The target is a DUF1652 domain-containing protein from Pseudomonas.

Target sequence: MTLTTGDISRLFEIYMPAYACEASRMADGTVTLQFINKANRDVVTLPSLPTVQLSSAPAIKKLSKSLNEEFAVAIARRGVGA

Starting antibody Fv: VH: QVQLVQSGAEVKKPGSSVKVSCKASGGSSYVMNIHWVRQAPGQGLEWMGEIRPLYRSTDYNQRFKGRVTITADESTSTAYMELSSLRSEDTAVYYCARSFVFIIGGPLHIWGQGTLVTVSS VL: DIVMTQTPLSLSVTPGQPASISCRSSQSLLDSNGNTLLHWYLQKPGQSPQLLIYEVSNRDSGVPDRFSGSGSGTDFTLKISRVEAEDVGVYYCMQSIQAPYTFGQGTKLEIK

Folding the sequences together gives this model.
């Protein structure tokens, strides 16, 4: 079953409850994810992701785990992207 | 905290190939951008290339003219660098290093311990 | 390729005294988002390089505040306000605005 951008956003928000997520489909079929930290409103953008990483709830859960780890370290260093 | 652990030292003949592994441990880090940097004895640092697994892309220093291949195995959280057609000038310590997936042009903030590759006849 | 030029290549400093290392790039390191992609690393004897300063002036976690970075465009400086014995090693600047990423030649810091 193909996930919509709404499905993708909601799954990321379930697995990453500290963040709001906006998923947008690009003209080339890739997906851009924008994460907004609910506590401080910092924004991180992952532009133009290939959809294979976003194709199922298990795939999104796995990616969310890795992103949570990366965000925990990097936001203290960099702040808002794009 | 994620650590990068590299495979052990290697001694190779000219004309052969070497494949160095770089395993991420201590987390779910299959999305990390992995760079390879080498350092010949008594010399500085030379960037060889980068793999971005999340974007399914690689980028190589043209100085190696297709002799370098960087790959990643998502299931084992391991990156590999293979250098072919080895010459004595390829004797160096080879490092893997990590940058964040969402920072364009970000720093190399975690480094592996290095792998000595010696090429001698 | 962007050439990164460090000066001096070697520096001998009395403990407690300041040190300054210059890094010059052959072209601007300012990206389209307003970030300047210049980073500093220290390689202590027998160790892997470690990140000190990213994007000109931001200290990495755990880096003492005696280290500071400054500069813009093509001219950058790393300063150590009071050199300590643990600061010995080779300092490298690196640009990451375009591939191939390139390092300066390194500056060896020694204690007198």
């Amino acid at each position: 079953m193909t996930l919509t951008t709404g499905d993708i956003s909601r799954l990321f928000e379930i697995y990453m409850p500290a963040y709001a997520c906006e998923a947008s489909r690009m003209a080339d079929g890739t997906v851009t994810l924008q994460f907004i930290n609910k506590a401080n409103r910092d924004v991180v953008t992952l532009p133009s992701l290939p959809t294979v990483q976003l194709s199922s709830a298990p795939a999104i859960k796995k990616l969310s785990k890795s992103l949570n780890e990366e965000f925990a370290v990097a936001i203290a260093r960099r702040g808002v992207g794009a | 905290q994620v650590q990068l652990v590299q495979s052990g030292a290697e001694v190779k003949k000219p004309g052969s190939s070497v494949k160095v592994s770089c395993k991420a441990s201590g987390g779910s880090s299959y999305v990390m951008n992995i760079h390879w940097v080498r350092q010949a004895p008594g010399q500085g640092l030379e960037w060889m290339g980068e793999i971005r697994p999340l974007y399914r892309s690689t980028d190589y220093n043209q100085r190696f003219k297709g002799r370098v291949t960087i790959t990643a195995d998502e299931s084992t959280s391991t990156a590999y660098m293979e250098l072919s057609s080895l010459r004595s000038e390829d004797t160096a310590v080879y490092y893997c290093a990590r940058s964040f997936v969402f920072i364009i042009g970000g720093p190399l903030h975690i480094w592996g311990q290095g792998t000595l590759v010696t090429v001698s006849s | 390729d962007i050439v990164m030029t460090q000066t001096p290549l070697s520096l001998s400093v009395t403990p407690g005294q300041p040190a300054s290392i210059s890094c010059r790039s052959s072209q601007s390191l300012l990206d389209s988002n307003g970030n300047t992609l210049l980073h500093w690393y220290l390689q202590k004897p027998g160790q892997s390089p470690q990140l000190l300063i990213y994007e000109v002036s931001n200290r990495d976690s755990g880096v003492p505040d005696r280290f500071s970075g400054s500069g813009s465009g093509t001219d950058f400086t790393l300063k150590i306000s009071r050199v300590e014995a643990e600061d010995v090693g080779v300092y490298y600047c690196m640009q990451s605005i375009q591939a191939p990423y390139t390092f300066g030649q390194g500056t060896k810091l020694e204690i007198k």

All structures and binding effects described here are model predictions, not experimental findings.

The first mutant carries heavy S28G in CDR-H1 (each chain is numbered sequentially), where the serine forms a backbone hydrogen bond with target Glu69. Engineered into the starting design, which is the initial reference, the mutation is predicted to preserve binding. Gly28 makes no steady contact, suggesting that the bond contributes little. The reference is unchanged.

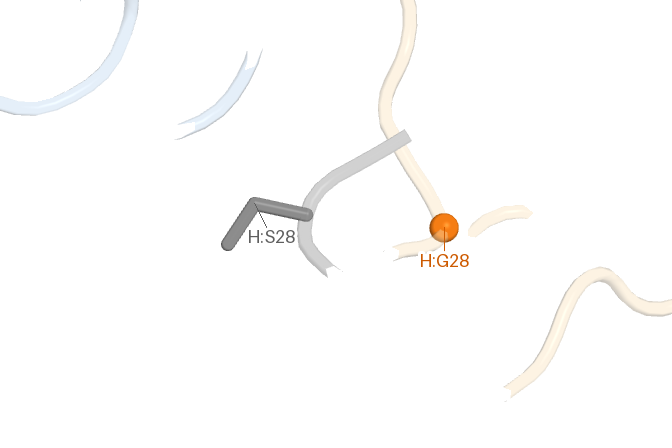
Heavy S28G, with the old binder overlaid on the new pose; close-ups show old side chains in gray, new ones in orange and target residues in blue, though none is near enough here. Dashes in these pictures mark polar contacts in a single prediction; the discussion ignores those that don't recur across predictions.

Heavy F100G removes a CDR-H3 ring that rests against Glu70, Val73, Ala74 and Arg77 on a target helix. Once it is in the sequence, affinity is expected to be lower. Gly100 only grazes Glu70, and a new backbone hydrogen bond between heavy Pro53 and target Gln53 apparently cannot make up for the lost packing. Phe100 is retained.

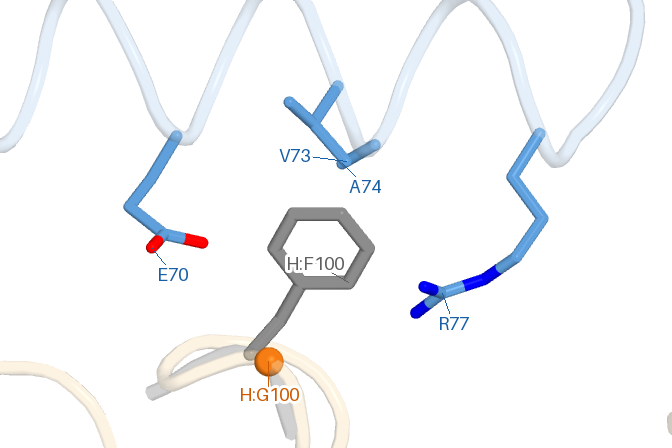
Heavy F100G with target Glu70, Val73, Ala74 and Arg77.

Heavy S57T adds a methyl group to a CDR-H2 serine that has no stable target contact. This variant is predicted to bind no differently from the reference. Thr57 also stays clear of the target, which probably explains the tolerance, and the reference stands.

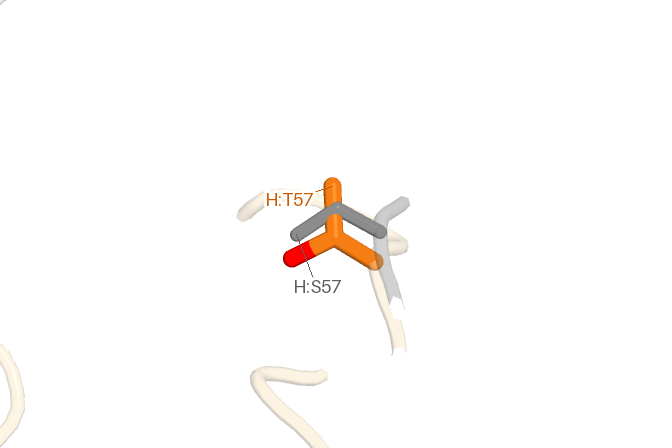
Heavy S57T, with no target residue close enough to draw.

The next mutant combines heavy Y30K and light Y54L. Heavy Tyr30 in CDR-H1 lies against target Lys62 and Leu63, while light Tyr54, a framework residue, contacts target Arg77 and hydrogen-bonds to its backbone. Against the target, this form is predicted to perform worse than the reference and is dropped. Neither new residue holds a contact. Losing the Arg77 bond or placing a lysine near Lys62 could be responsible, but the effects cannot be separated.

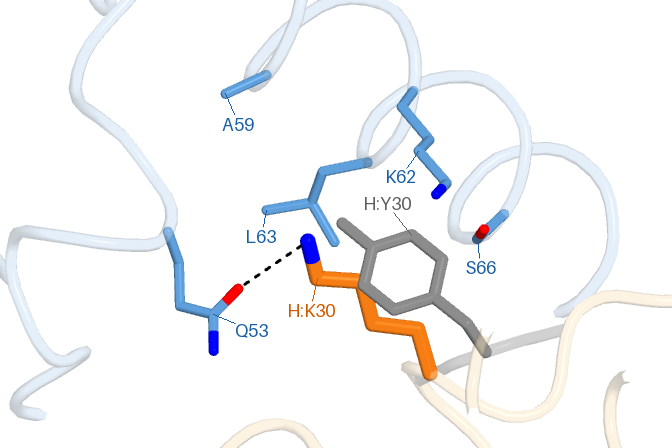
Heavy Y30K with target Gln53, Ala59, Lys62, Leu63 and Ser66.

Heavy G27L replaces a CDR-H1 glycine that only brushes target Glu69. The variant keeps its predicted affinity. Leu27 meets target Lys65 and forms backbone hydrogen bonds with Ser66 and Glu69, so added contacts here need not mean better binding. It is not carried forward.

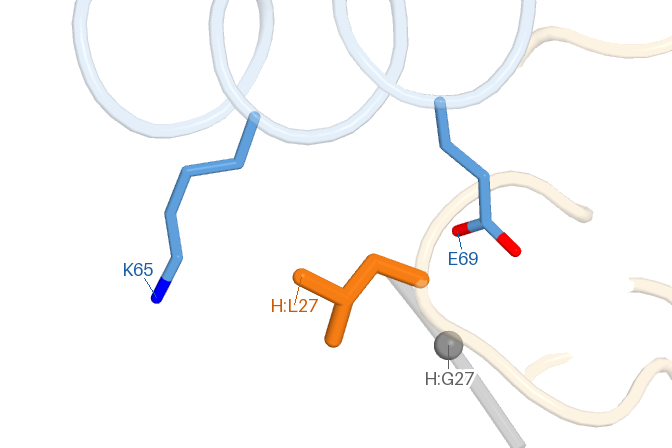
Heavy G27L with target Lys65 and Glu69.

Heavy L54M and heavy I103W are made together. Leu54 in CDR-H2 contacts target Leu49 and Gln53, and Ile103 in CDR-H3 just reaches target Ala74. Engineered into the reference, the mutations loosen modelled binding, and neither is kept. Met54 lies among target Leu46, Leu49, Leu63 and Leu67, and Trp103 leans on target Arg77. These plausible contacts do not explain the loss, which cannot be assigned to either mutation.

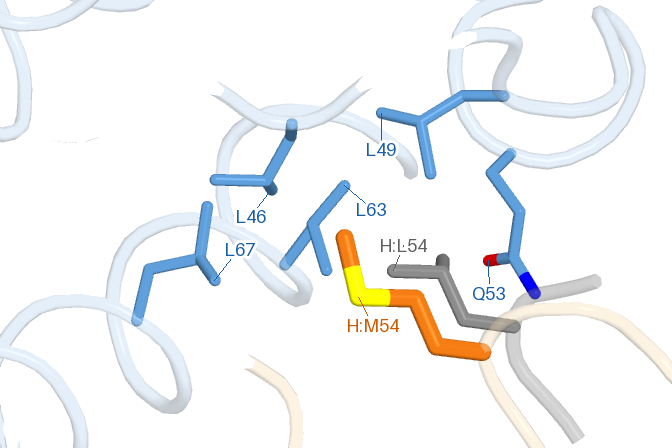
Heavy L54M with target Leu46, Leu49, Gln53, Leu63 and Leu67.

Heavy Y30I exchanges the ring beside target Lys62 and Leu63 for a smaller, branched side chain. With it in the sequence, computed affinity is higher, and this mutant becomes the reference. Ile30 touches target Gln53 and Ser66 only lightly, while heavy Ser28 gains a hydrogen bond to Ser66. A compact nonpolar residue may let the loop settle better against the helix.

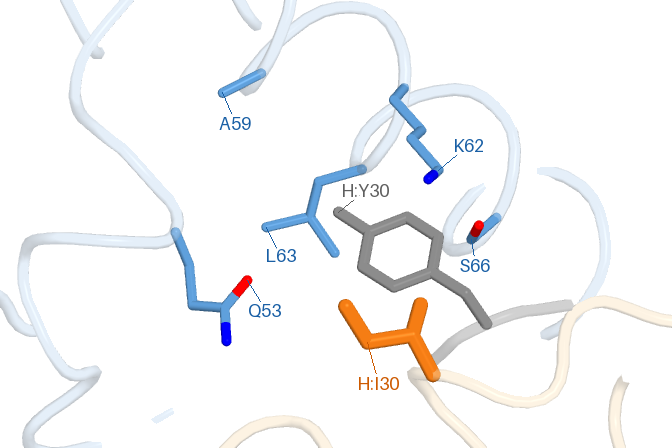
Heavy Y30I with target Gln53, Ala59, Lys62, Leu63 and Ser66.

Light N35K puts a positive charge in CDR-L1, where the asparagine has no lasting contact with the target. The variant is a stronger predicted binder than the reference and takes its place. Lys35 has no lasting contact either, so the interface offers no explanation for the gain.

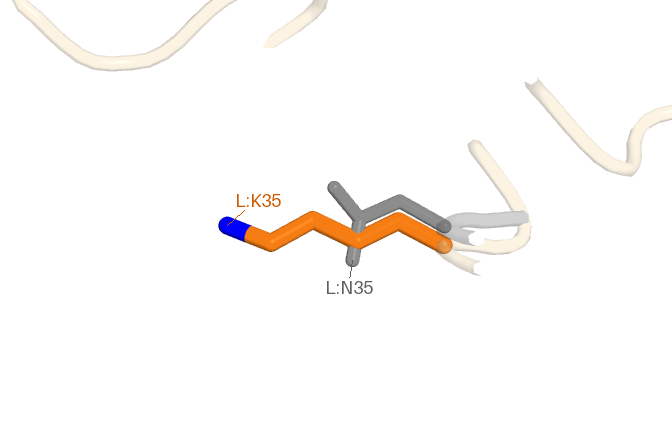
Light N35K, with no target residue close enough to draw.

Heavy H109K is paired with light Y54W. In the current reference, heavy His109 in CDR-H3 rests against target Arg77 and shares a backbone hydrogen bond with it, while light Tyr54 contacts target Arg78. This form is predicted to perform far worse against the target and is discarded. Both new residues lie against Arg77, and heavy Phe100 loses contact with target Ala74. Repulsion between Lys109 and the nearby arginine is a likely factor, although the bulkier tryptophan may also contribute.

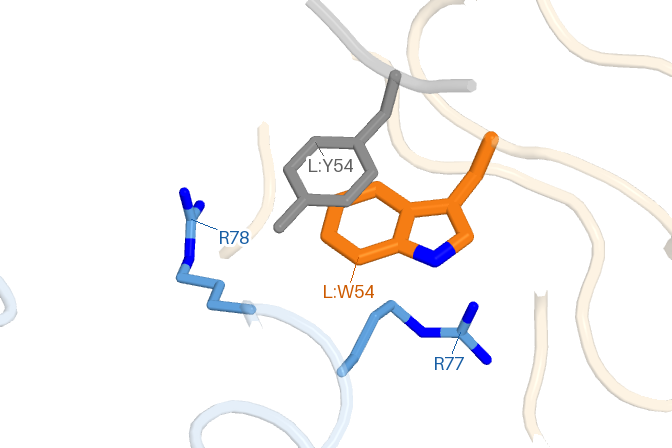
Light Y54W with target Arg77 and Arg78.

Heavy S29I and heavy S57T replace serines in CDR-H1 and CDR-H2, neither of which steadily engages the target. The variant gains predicted affinity, and both mutations enter the reference. The new residues also stay off the target, and heavy Ser28 loses its hydrogen bond and packing with target Ser66, so contacts do not account for the gain. Because S57T alone is neutral in the starting design, S29I is the likelier contributor, though it is not tested singly.

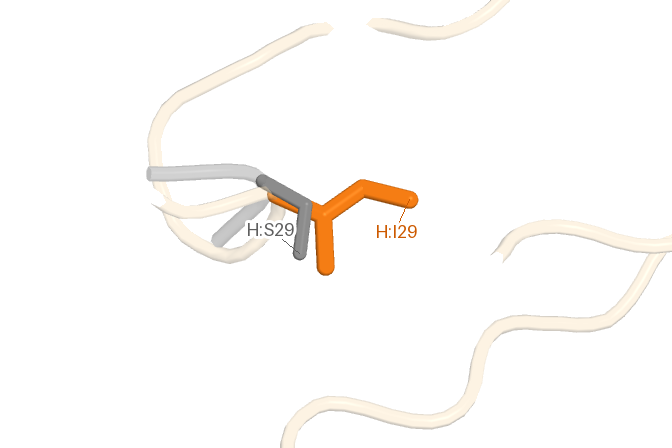
Heavy S29I, with no target residue close enough to draw.

Heavy F100Y adds a hydroxyl to the ring spanning target Glu70, Val73, Ala74 and Arg77. Built into the reference, the mutation is predicted to loosen binding greatly and is rejected. Tyr100 keeps only the Glu70 and Ala74 contacts, although heavy Tyr55 picks up target Ser48. The polar hydroxyl may be hard to accommodate, shifting the ring away from Val73 and Arg77.

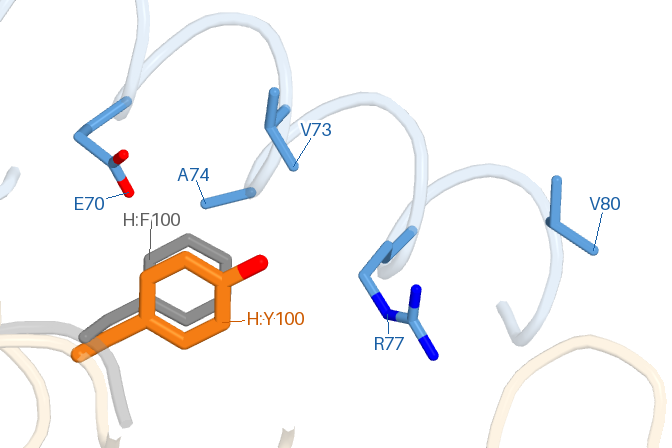
Heavy F100Y with target Glu70, Val73, Ala74, Arg77 and Val80.

Heavy Y55F removes the hydroxyl from a CDR-H2 tyrosine that hydrogen-bonds to the backbone of target Pro47 and sits against Pro47 and Leu49. Once it is in the sequence, expected affinity is much lower, so Tyr55 stays. Phe55 keeps both packing contacts, which points to the lost hydrogen bond as the cause.

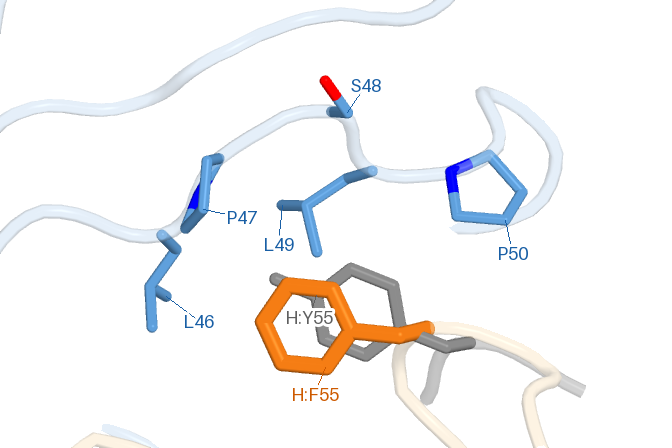
Heavy Y55F with target Leu46, Pro47, Ser48, Leu49 and Pro50.

Light D60Q neutralizes a CDR-L2 aspartate that forms a salt bridge with target Arg77. The variant is modelled as a weaker binder than the reference and is set aside. Gln60 still touches Arg77, but the salt bridge is gone, as is the backbone hydrogen bond between heavy His109 and that arginine. The negative charge probably helps hold Arg77 in position.

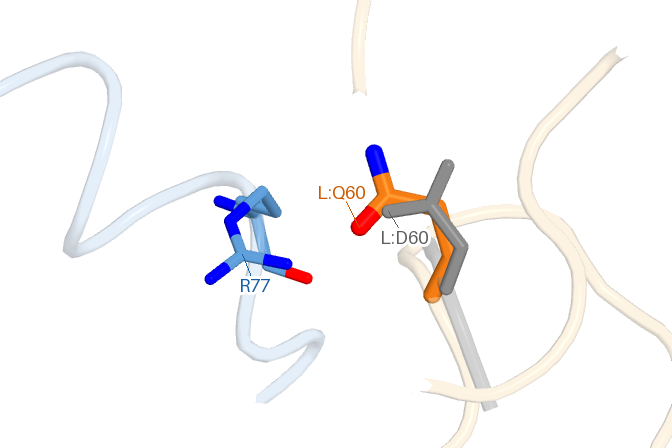
Light D60Q with target Arg77.

Heavy I103R introduces a charge at a CDR-H3 isoleucine that makes no steady contact in the current reference. Against the target, this form is computed to perform worse, and Ile103 remains. Arg103 finds no stable partner either, leaving the loss unexplained by contacts.

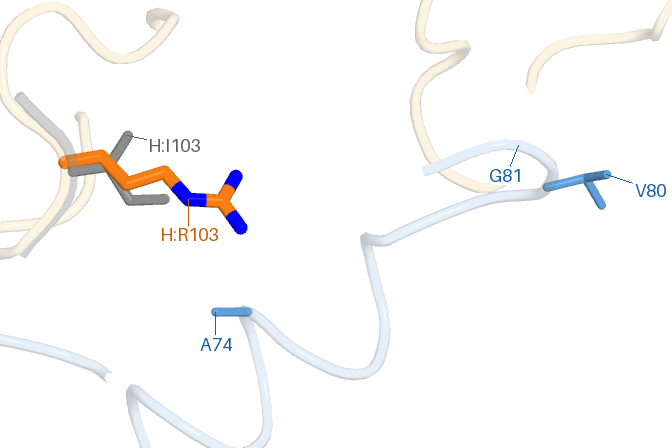
Heavy I103R with target Ala74, Val80 and Gly81.

Heavy Y55M substitutes a flexible side chain for the tyrosine that lies on target Pro47 and Leu49 and bonds to the Pro47 backbone. The variant suffers a large loss of predicted affinity and is not kept. Its bound position cannot be modelled reliably, so the new contacts are unknown. Like phenylalanine, methionine lacks the hydroxyl, consistent with a need for that hydrogen bond.

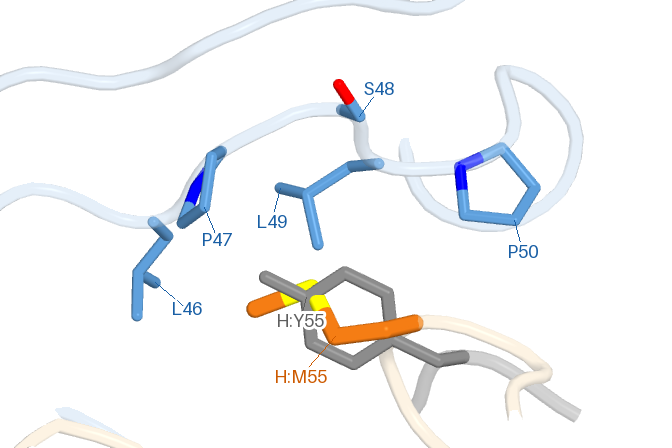
Heavy Y55M with target Leu46, Pro47, Ser48, Leu49 and Pro50.

Heavy H109A truncates the histidine that meets target Arg77 through both packing and a backbone hydrogen bond. Engineered into the reference, the mutation loosens predicted binding, and His109 is retained. Ala109 keeps the hydrogen bond but not the packing, while heavy Tyr55 gains contact with target Ser48. The histidine ring therefore appears to contribute by supporting the arginine.

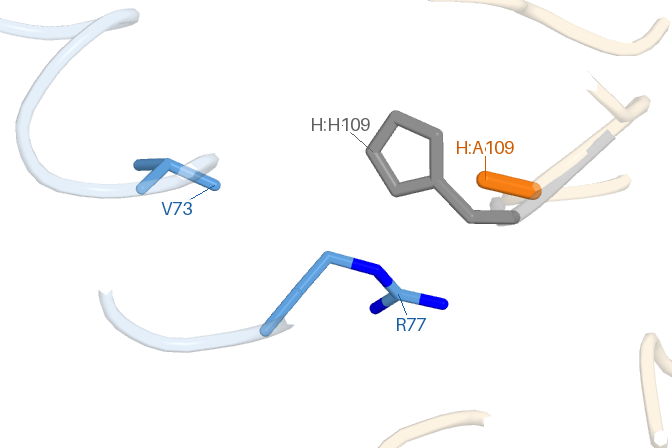
Heavy H109A with target Val73 and Arg77.

Heavy F102L replaces a CDR-H3 ring lodged between Val44 on a target strand and Glu70, Phe71 and Ala74 on the helix. With it in the sequence, affinity is predicted to be far lower, and the reference stands. Leu102 touches the same residues plus target Leu46, and heavy Pro53 gains a backbone hydrogen bond with target Gln53. However, heavy Phe100 loses target Ala74, and heavy His109 loses its bond to target Arg77. The aromatic ring may be needed to seat the rest of CDR-H3.

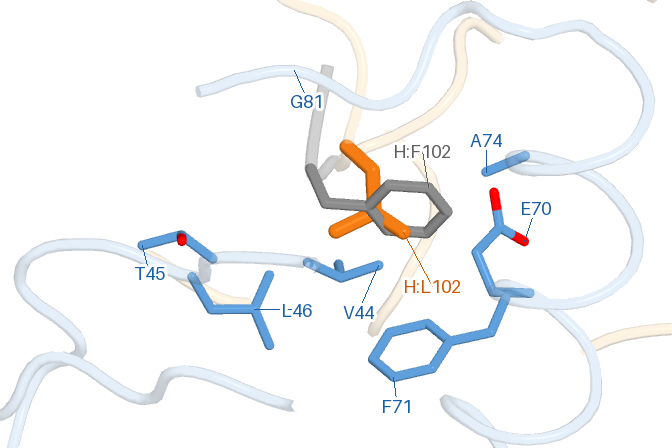
Heavy F102L with target Val44, Leu46, Glu70, Phe71 and Ala74 among the residues drawn.

The best design carries heavy S29I, Y30I and S57T with light N35K. It is predicted to bind far better than the starting design, and its interface is modelled with confidence.

Final design: VH: QVQLVQSGAEVKKPGSSVKVSCKASGGSIIVMNIHWVRQAPGQGLEWMGEIRPLYRTTDYNQRFKGRVTITADESTSTAYMELSSLRSEDTAVYYCARSFVFIIGGPLHIWGQGTLVTVSS VL: DIVMTQTPLSLSVTPGQPASISCRSSQSLLDSNGKTLLHWYLQKPGQSPQLLIYEVSNRDSGVPDRFSGSGSGTDFTLKISRVEAEDVGVYYCMQSIQAPYTFGQGTKLEIK

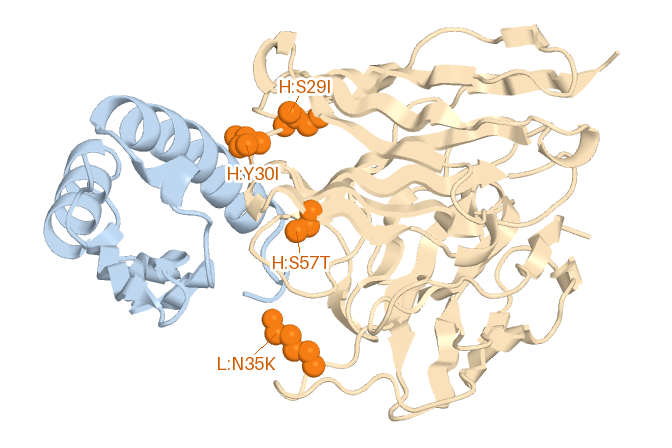
The final complex, with the target in pale blue, the binder in pale orange and side chains that differ from the start as orange spheres.

The predictions favor a binder that covers the target helix from Glu70 to Arg77 with phenylalanines at heavy 100 and 102, and that hydrogen-bonds to the target Pro47 backbone through a tyrosine at heavy 55. Target Arg77 is best served by a negative charge at light 60 and a histidine at heavy 109. Heavy Val31 and Leu54 add nonpolar packing, and heavy Arg98 and Glu74 form salt bridges with target Glu70 and Lys62, respectively, although none of these is tested alone.

The predicted gains arise outside this core, from isoleucine at heavy 30, lysine at light 35 and probably isoleucine at heavy 29, all with little or no direct contact. The predictions argue against even conservative changes at heavy 55, 100 and 102, against arginine at heavy 103 and against neutralizing light Asp60. Less certainly, since the evidence comes from double mutants, they also disfavor replacing light Tyr54 or placing a positive charge beside target Arg77.